# Interface edits in a minibinder for molybdenum cofactor guanylyltransferase

The target was molybdenum cofactor guanylyltransferase from the Brucella/Ochrobactrum group.

Target sequence: MPNIKRIAGVIIAGGKSSRMQADGIAGDKFLQLLGAQTVLEQVAARISPQVDHLFINTNTDHHNLPDLSVSVIADTHCNHGGPLVGLKTAFEYARDFPFVLSVTADCPFIPQDLMSRLYERQQKTNAPIVIASSNGQLHPIFGLWKTDLLQPLNTWLEHTDKASVLAFARSIGFEVVDFPFQPLPKTTGIYDPFFNINKAEDLINARKLHEALQ

Starting binder: MFIDLSDPRDARRQLRRRTEAYRARREGGGPVPGLIINTDPESARRILELSRRRDMDALIEYLAERIAEELRRQ

Structure prediction before any mutation:
């Protein structure tokens, strides 16, 4: 069974401006509580069983993070910012892995079969990039990437005005895997597994969803 | 974004916000809020089926019809 260096997982945790504005909250939105744990801890719990090695990409001070027993890697200097630079950092850090699975820190309900479904498509197509979608909406930061894309990514960043994950993925070509909406187990509700937390209203709704899933 | 068919007036407001965000994203705009939907079992099955078609317009249309029906009942 033991291809233990097959997949590295990265949680891309946004920059210094991830604050919850309406609630006067200090710090990043992924540090807000969702049940008994932070949003970040909930994401880590969902992705950790799906990968062989997990790390977090963030520029947040290490002392402000919960104790997750994983490596925390800050971005190297770059003329661009944002999640694509986080992905570059991930490729550099995980260069000994053939693939990186990326997720964001603001999406605590990701499918528990995210990796297996992306990997299945990758193996069938030999695609360099496989990106998740739900109901036809692409989620470019939720993807499986060949790590040898580092050099093309560096070249692309040197010549692009637009440092978006989707624009880079389009320049290479990618496959898509769609993840259906999920039923709630004990009510008649339904949710998008890529429901994300951007503002205070989202956190309130995420807490309702978290309770419904318990 | 939470759409609760037991509160169809609020559900209509939320669906309008969702539709605006979706259209902006189709034109290269920002992210579209994820959905949480509270509804009845038959509607839940239909929504799950529609979500597999990868056609957000069909899903929005179905939700609008269900909300209109609930408004007529209340």
């Amino acid at each position: 069974m033991p291809n233990i260096k097959r997949i590295a997982g990265v949680i891309i945790a946004g920059g210094k401006s991830s604050r919850m504005q309406a609630d006067g909250i200090a710090g990043d939105k992924f540090l807000q509580l969702l049940g008994a744990q932070t949003v970040l801890e909930q994401v880590a719990a969902r992705i950790s069983p799906q990968v062989d090695h997990l790390f977090i990409n963030t520029n947040t001070d290490h002392h402000n993070l919960p104790d997750l027993s994983v490596s925390v890697i800050a971005d190297t200097h770059c003329n661009h910012g944002g999640p694509l630079v986080g992905l570059k950092t991930a490729f550099e850090y995980a260069r000994d892995f053939p693939f990186v699975l990326s997720v964001t820190a603001d999406c605590p309900f990701i499918p528990q079969d995210l990796m297996s479904r992306l990997y299945e498509r990758q193996q069938k197509t030999n695609a360099p990039i496989v990106i998740a979608s739900s109901n036809g909406q692409l989620h470019p930061i939720f993807g499986l990437w060949k790590t040898d894309l580092l050099q093309p990514l560096n070249t692309w960043l040197e010549h692009t005005d637009k440092a978006s994950v989707l624009a880079f993925a389009r320049s290479i070509g990618f496959e898509v895997v769609d993840f259906p909406f999920q039923p709630l187990p004990k009510t008649t509700g339904i949710y998008d597994p890529f429901f994300n937390i951007n503002k205070a209203e989202d956190l309130i709704n995420a807490r309702k969803l978290h309770e419904a899933l318990q | 974004m939470f759409i609760d068919l037991s509160d169809p007036r609020d559900a209509r407001r939320q669906l309008r916000r969702r539709t605006e965000a979706y259209r902006a994203r189709r034109e290269g705009g920002g992210p579209v809020p994820g959905l949480i939907i509270n509804t009845d079992p038959e509607s839940a099955r239909r929504i799950l089926e529609l979500s597999r078609r990868r056609d957000m317009d069909a899903l929005i249309e179905y939700l609008a019809e269900r909300i209109a029906e609930e408004l007529r009942r209340q």

All structures and binding outcomes here were predicted, and none was measured.

## Design 1

Changing binder Leu35 to Phe made the modelled interface deteriorate relative to the template (the best design so far, initially the starting binder). On the binder's strand, Leu35 had rested against target Phe181 and paired its backbone with target Asp192. The variant could not be placed reliably, perhaps because the rigid ring fitted poorly.

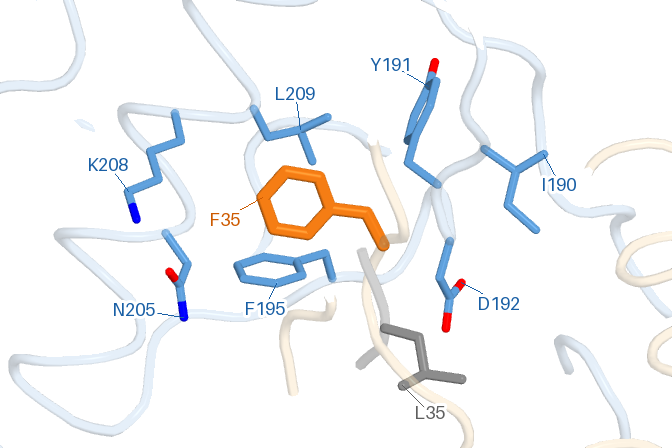
Leu35 to Phe near target Asp192 and Phe195, with the old side chain gray, the new one orange and target residues blue. These views use one predicted model apiece and draw its polar contacts as dashes; the discussion ignores those that don't recur across predictions.

## Design 2

With binder Tyr22 to Arg and Ile36 to Ser, the modelled interface deteriorated sharply. Tyr22, in the first helix, had only grazed target Gln137, whereas strand residue Ile36 had packed against target Phe195, Asn205 and Leu209. No dependable pose emerged. Lost hydrophobic packing was a plausible cause, but neither edit was tested alone.

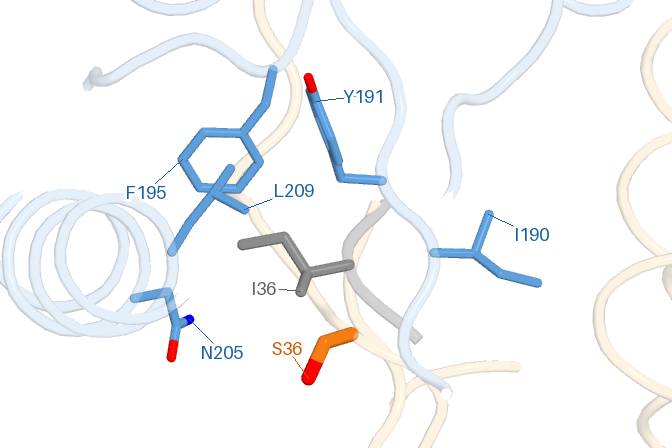
Ile36 to Ser, overlaid on the template's pose, near target Phe195, Asn205 and Leu209.

## Design 3

Binder Ile37 to Met and Ala44 to Leu together improved the modelled interface, and both entered the template. Ile37 had paired its backbone with target Ile190; in a shifted pose, the longer, flexible Met37 reached target Leu184 and Thr187. In the second helix, Leu44 kept alanine's contact with target Ile190 and added Thr188 and Gly189. Binder Arg13 gained a salt bridge to target Glu201, while binder Leu35 lost its earlier contacts.

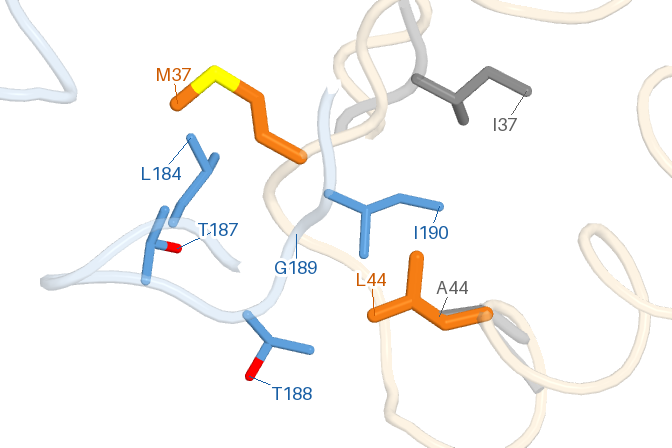
Ile37 to Met and Ala44 to Leu near target Leu184, Thr187 and Ile190, with the old binder overlaid on the new pose.

## Design 4

The modelled interface deteriorated greatly on changing binder Ile36 to His. Isoleucine had both packed against target Ile190 and hydrogen-bonded to its backbone. The variant's placement was uncertain, suggesting that a polar ring suited this aliphatic neighbour poorly.

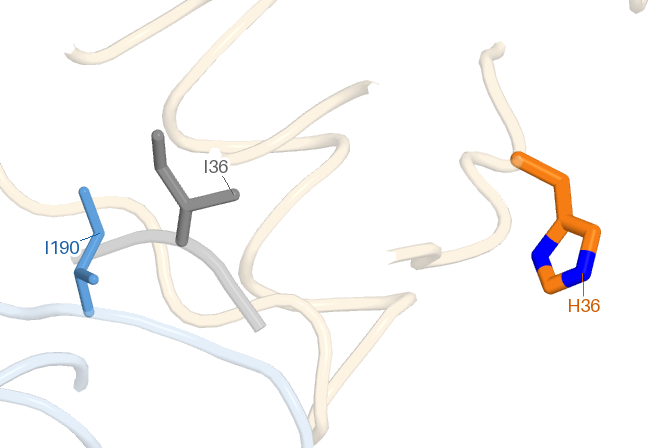
Ile36 to His, overlaid on the template's pose, beside target Ile190.

## Design 5

Reverting binder Leu44 to Ala improved the modelled interface, giving a new template. Alanine gave up target Thr188 and Gly189 but kept Ile190, while binder Leu48 and Arg52 reached target Asn135. A small side chain may have let the helix settle better. Met37, now the only difference from the start, was thus favourable on its own.

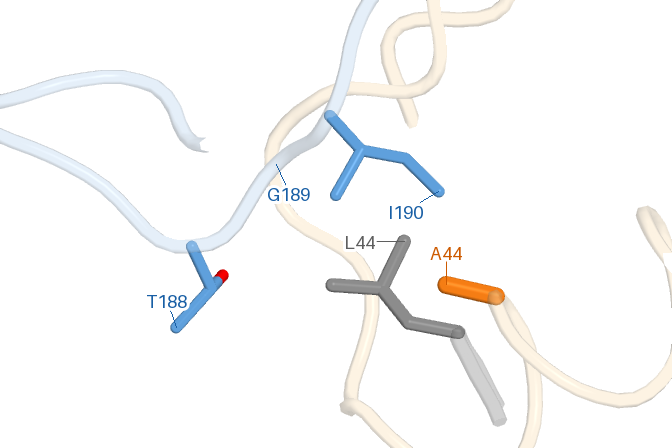
Leu44 to Ala beside target Thr188, Gly189 and Ile190.

## Design 6

The binder loop edits Asn38 to Gln and Thr39 to His caused a large deterioration in the modelled interface. Asn38 had hydrogen-bonded to target Thr187 and paired backbones with target Thr188, which binder Thr39 only brushed. The prediction gave no trustworthy arrangement. Either larger side chain could have disturbed this pairing.

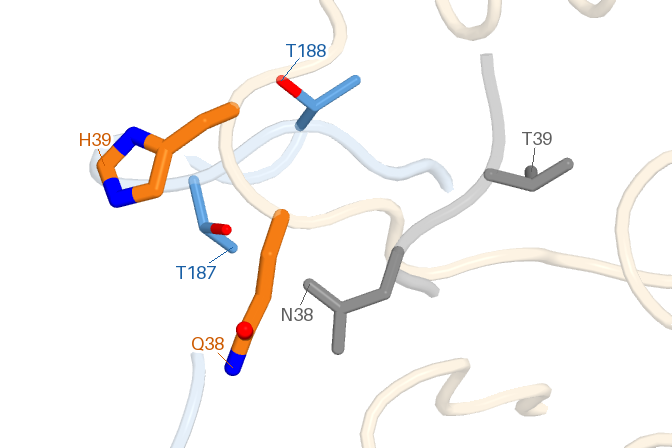
Asn38 to Gln and Thr39 to His beside target Thr187 and Thr188.

## Design 7

After the edit of binder Thr39 to Val, the modelled interface improved, and valine was carried forward. A methyl replaced a hydroxyl while the branched shape was preserved. Both residues only skimmed target Thr188, so the contacts did not explain the gain.

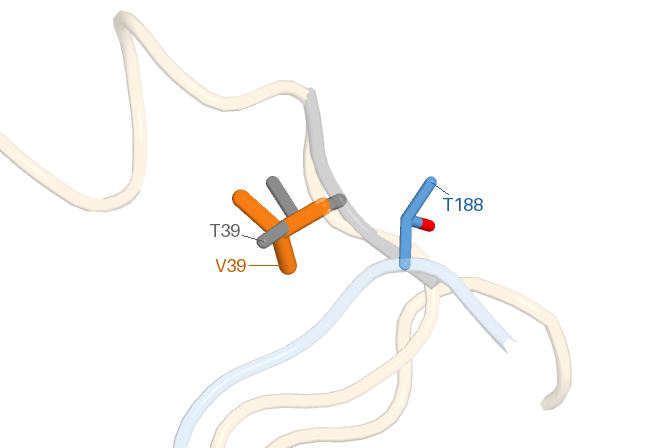
Thr39 to Val beside target Thr188.

## Design 8

Binder Gly34 to Pro improved the modelled interface and joined the template. In the loop just before the strand, proline kept glycine's backbone hydrogen bond to target Asp192 and added packing against target Phe195. Its ring probably supplied both nonpolar surface and stiffness. As the pose moved, binder Met1, Tyr22 and Pro31 engaged target Glu201, Gln137 and Asn135, respectively, and salt bridges to target Glu201 and Lys208 were lost.

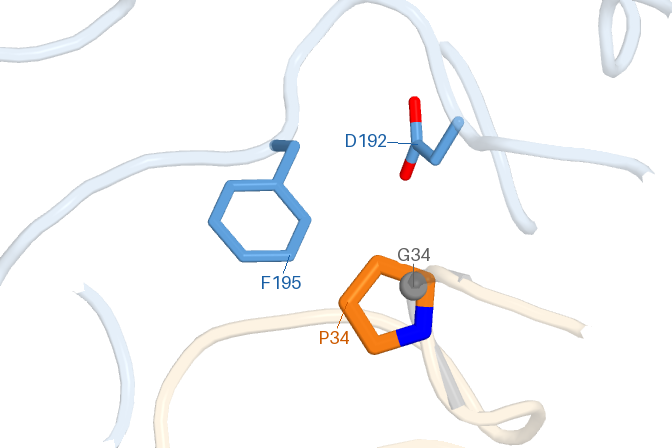
Gly34 to Pro beside target Asp192 and Phe195.

## Design 9

Returning binder Met37 to Ile made the modelled interface deteriorate severely. Methionine had made only glancing contact with target Leu184, Thr188, Gly189 and Ala212, yet without it the binder had no reliable placement. An unbranched chain may have fitted the strand to the target more easily.

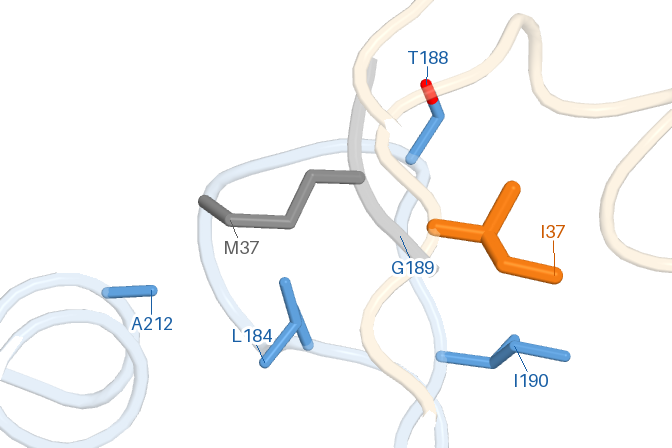
Met37 to Ile near target Leu184, Ile190 and Ala212.

## Design 10

When binder Arg18 to Leu was combined with Met37 to Ile, the modelled interface deteriorated markedly. Neither residue at position 18, in the first helix, touched the target consistently. Ile37 brushed target Leu184, Thr188 and Gly189 but no longer Ala212, and in the altered pose binder Pro31 and Val32 lost contacts with target Asn135. Given design 9, removing methionine was probably sufficient for the decline.

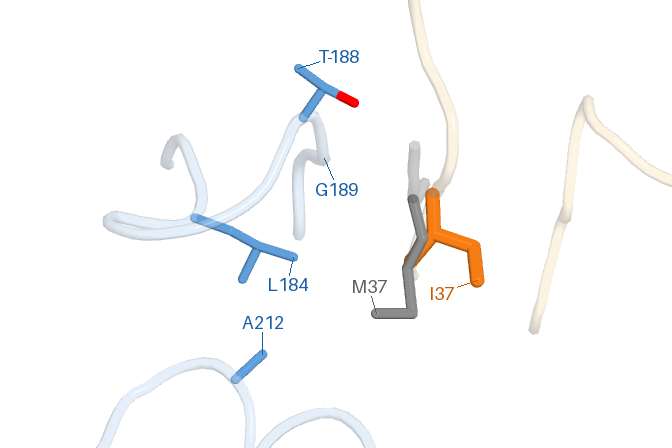
Met37 to Ile near target Leu184, Thr188, Gly189 and Ala212.

## Design 11

A steep deterioration of the modelled interface followed binder Pro41 to Glu. Early in the second helix, proline had scarcely met target Thr187, whereas glutamate packed against it. The closer contact did not account for the result; losing proline's rigidity or adding a charge may have mattered.

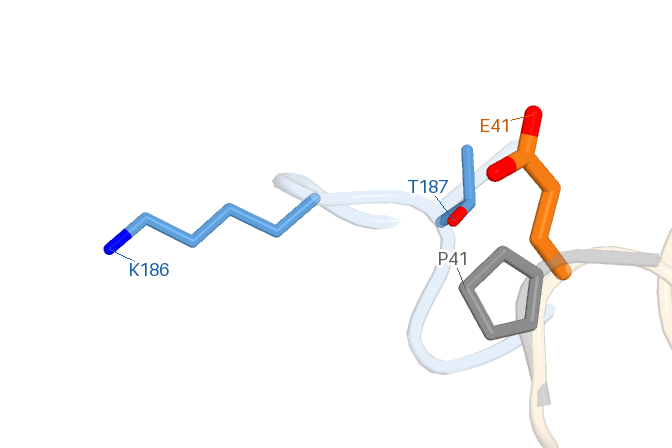
Pro41 to Glu beside target Lys186 and Thr187.

## Design 12

With binder Ala44 to Met, the modelled interface deteriorated greatly. Alanine had sat against target Thr187 and Ile190; methionine met target Gly189 and Ile190 in a displaced pose that lost the contacts gained by binder Met1, Tyr22 and Pro31. As with leucine, extra bulk here appeared to hinder seating of the helix.

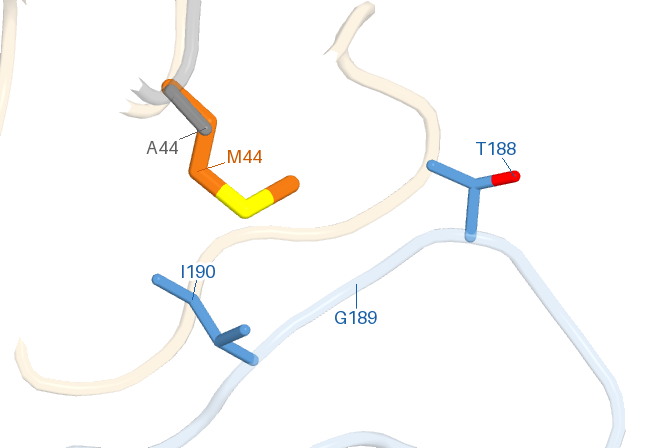
Ala44 to Met near target Gly189 and Ile190, with the old binder overlaid on the new pose.

## Design 13

Changing binder Val39 to Tyr made the modelled interface deteriorate sharply. In this template, valine shared a backbone hydrogen bond with target Thr188. The variant found no convincing pose, possibly because the loop could not accommodate a large ring while staying paired.

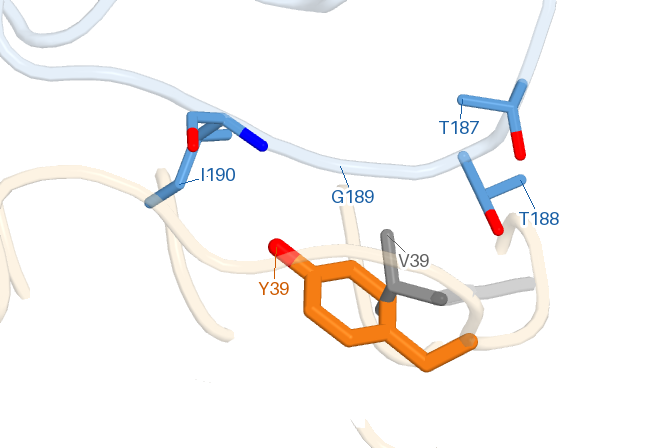
Val39 to Tyr near target Thr187, Thr188 and Ile190.

## Design 14

The modelled interface deteriorated heavily under binder Val32 to Gln and Leu48 to Trp. Loop residue Val32 had packed against target Phe181 and hydrogen-bonded through its backbone to target Asn135. Helical Leu48 had nestled among target Phe181, Gln182, Pro183 and Ile190. The variant's position was unresolved, and added polarity, added bulk or both could have disrupted this largely nonpolar patch.

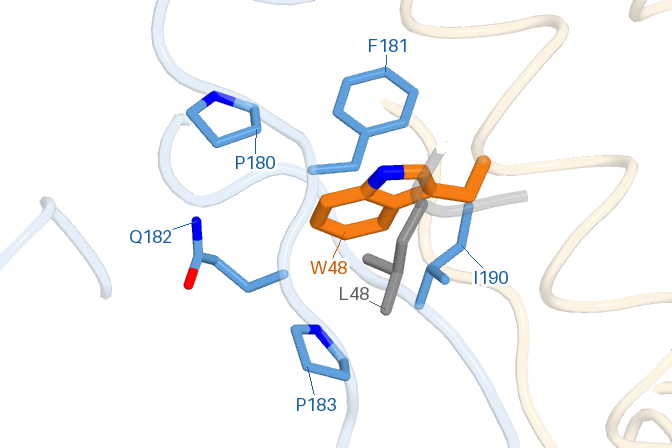
Leu48 to Trp near target Phe181, Pro183 and Ile190.

## Design 15

Shortening binder Ile36 to Val produced a large deterioration in the modelled interface. Valine kept the backbone bond to target Ile190 and also packed against it, but the binder moved and lost contacts with target Glu201, Gln137 and Asn135. The local contacts gave no clear reason; isoleucine's exact shape may have helped set the pose.

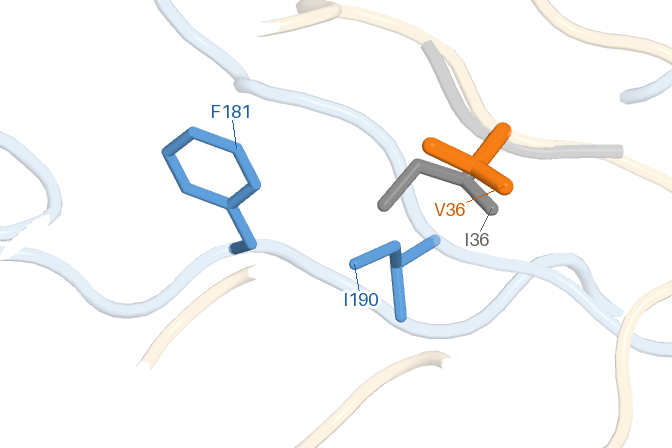
Ile36 to Val near target Phe181 and Ile190.

## Design 16

Binder Met37 to Ile was paired with Asp57 to Glu, and the modelled interface deteriorated severely. Asp57, in the third helix, had no lasting target contact, while Met37 had lightly touched target Leu184, Thr188, Gly189 and Ala212. As in design 9, no reliable pose resulted, pointing to the loss of methionine.

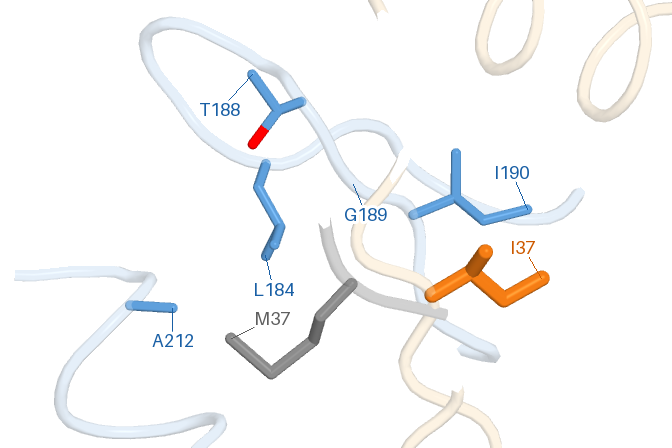
Met37 to Ile near target Leu184, Gly189 and Ala212.

## Design 17

On changing binder Pro34 to Ala, the modelled interface deteriorated. Alanine retained the backbone bond to target Asp192 and the packing against target Phe195, but the pose shifted and binder Met1, Tyr22 and Pro31 lost contacts. Proline's advantage over both glycine and alanine therefore seemed to involve its restraint of the backbone.

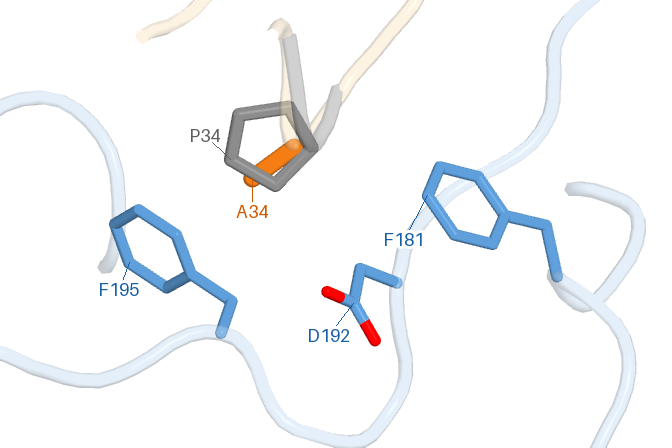
Pro34 to Ala near target Phe181, Asp192 and Phe195.

## Final design

Design 8 was the best overall. It carried Gly34 to Pro, Ile37 to Met and Thr39 to Val, and its modelled interface was confidently predicted and greatly improved over the start.

Final binder: MFIDLSDPRDARRQLRRRTEAYRARREGGGPVPPLIMNVDPESARRILELSRRRDMDALIEYLAERIAEELRRQ

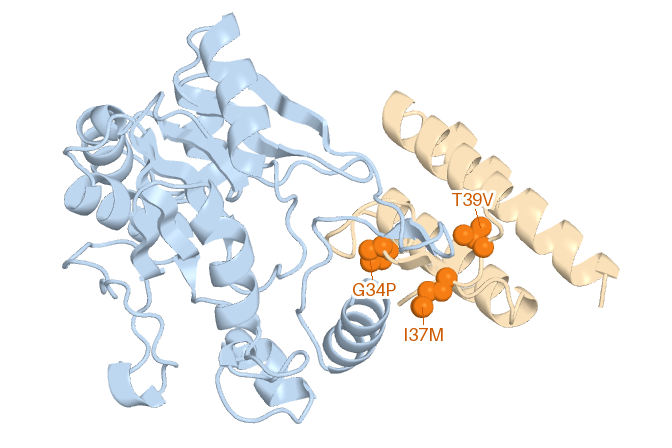
The final complex, with the target pale blue, the binder pale orange and side chains that differ from the start as orange spheres.

## What the predictions favoured

The predictions favoured a binder strand and flanking loops that paired backbones with the target: binder Pro34 with target Asp192, Ile36 with target Ile190, and Asn38 and Val39 with target Thr188. The preferred side chains there were rigid proline at 34, leucine at 35 against target Phe195 and Leu209, isoleucine at 36, flexible methionine at 37 and compact, nonpolar valine at 39.

Alongside, the binder's second helix covered target Ile190 with Ala44, Ile47 and Leu48, while binder Val32, Leu48 and Ser51 enclosed target Phe181. That helix fared best with proline at 41 and a small residue at 44.

The predictions disfavoured aromatic rings at binder positions 35, 36 and 39, shortening at 36, isoleucine at 37, glutamate at 41 and bulk at 44. Extra contact at an edited residue was a poor guide to predicted binding, particularly when it cost contacts elsewhere.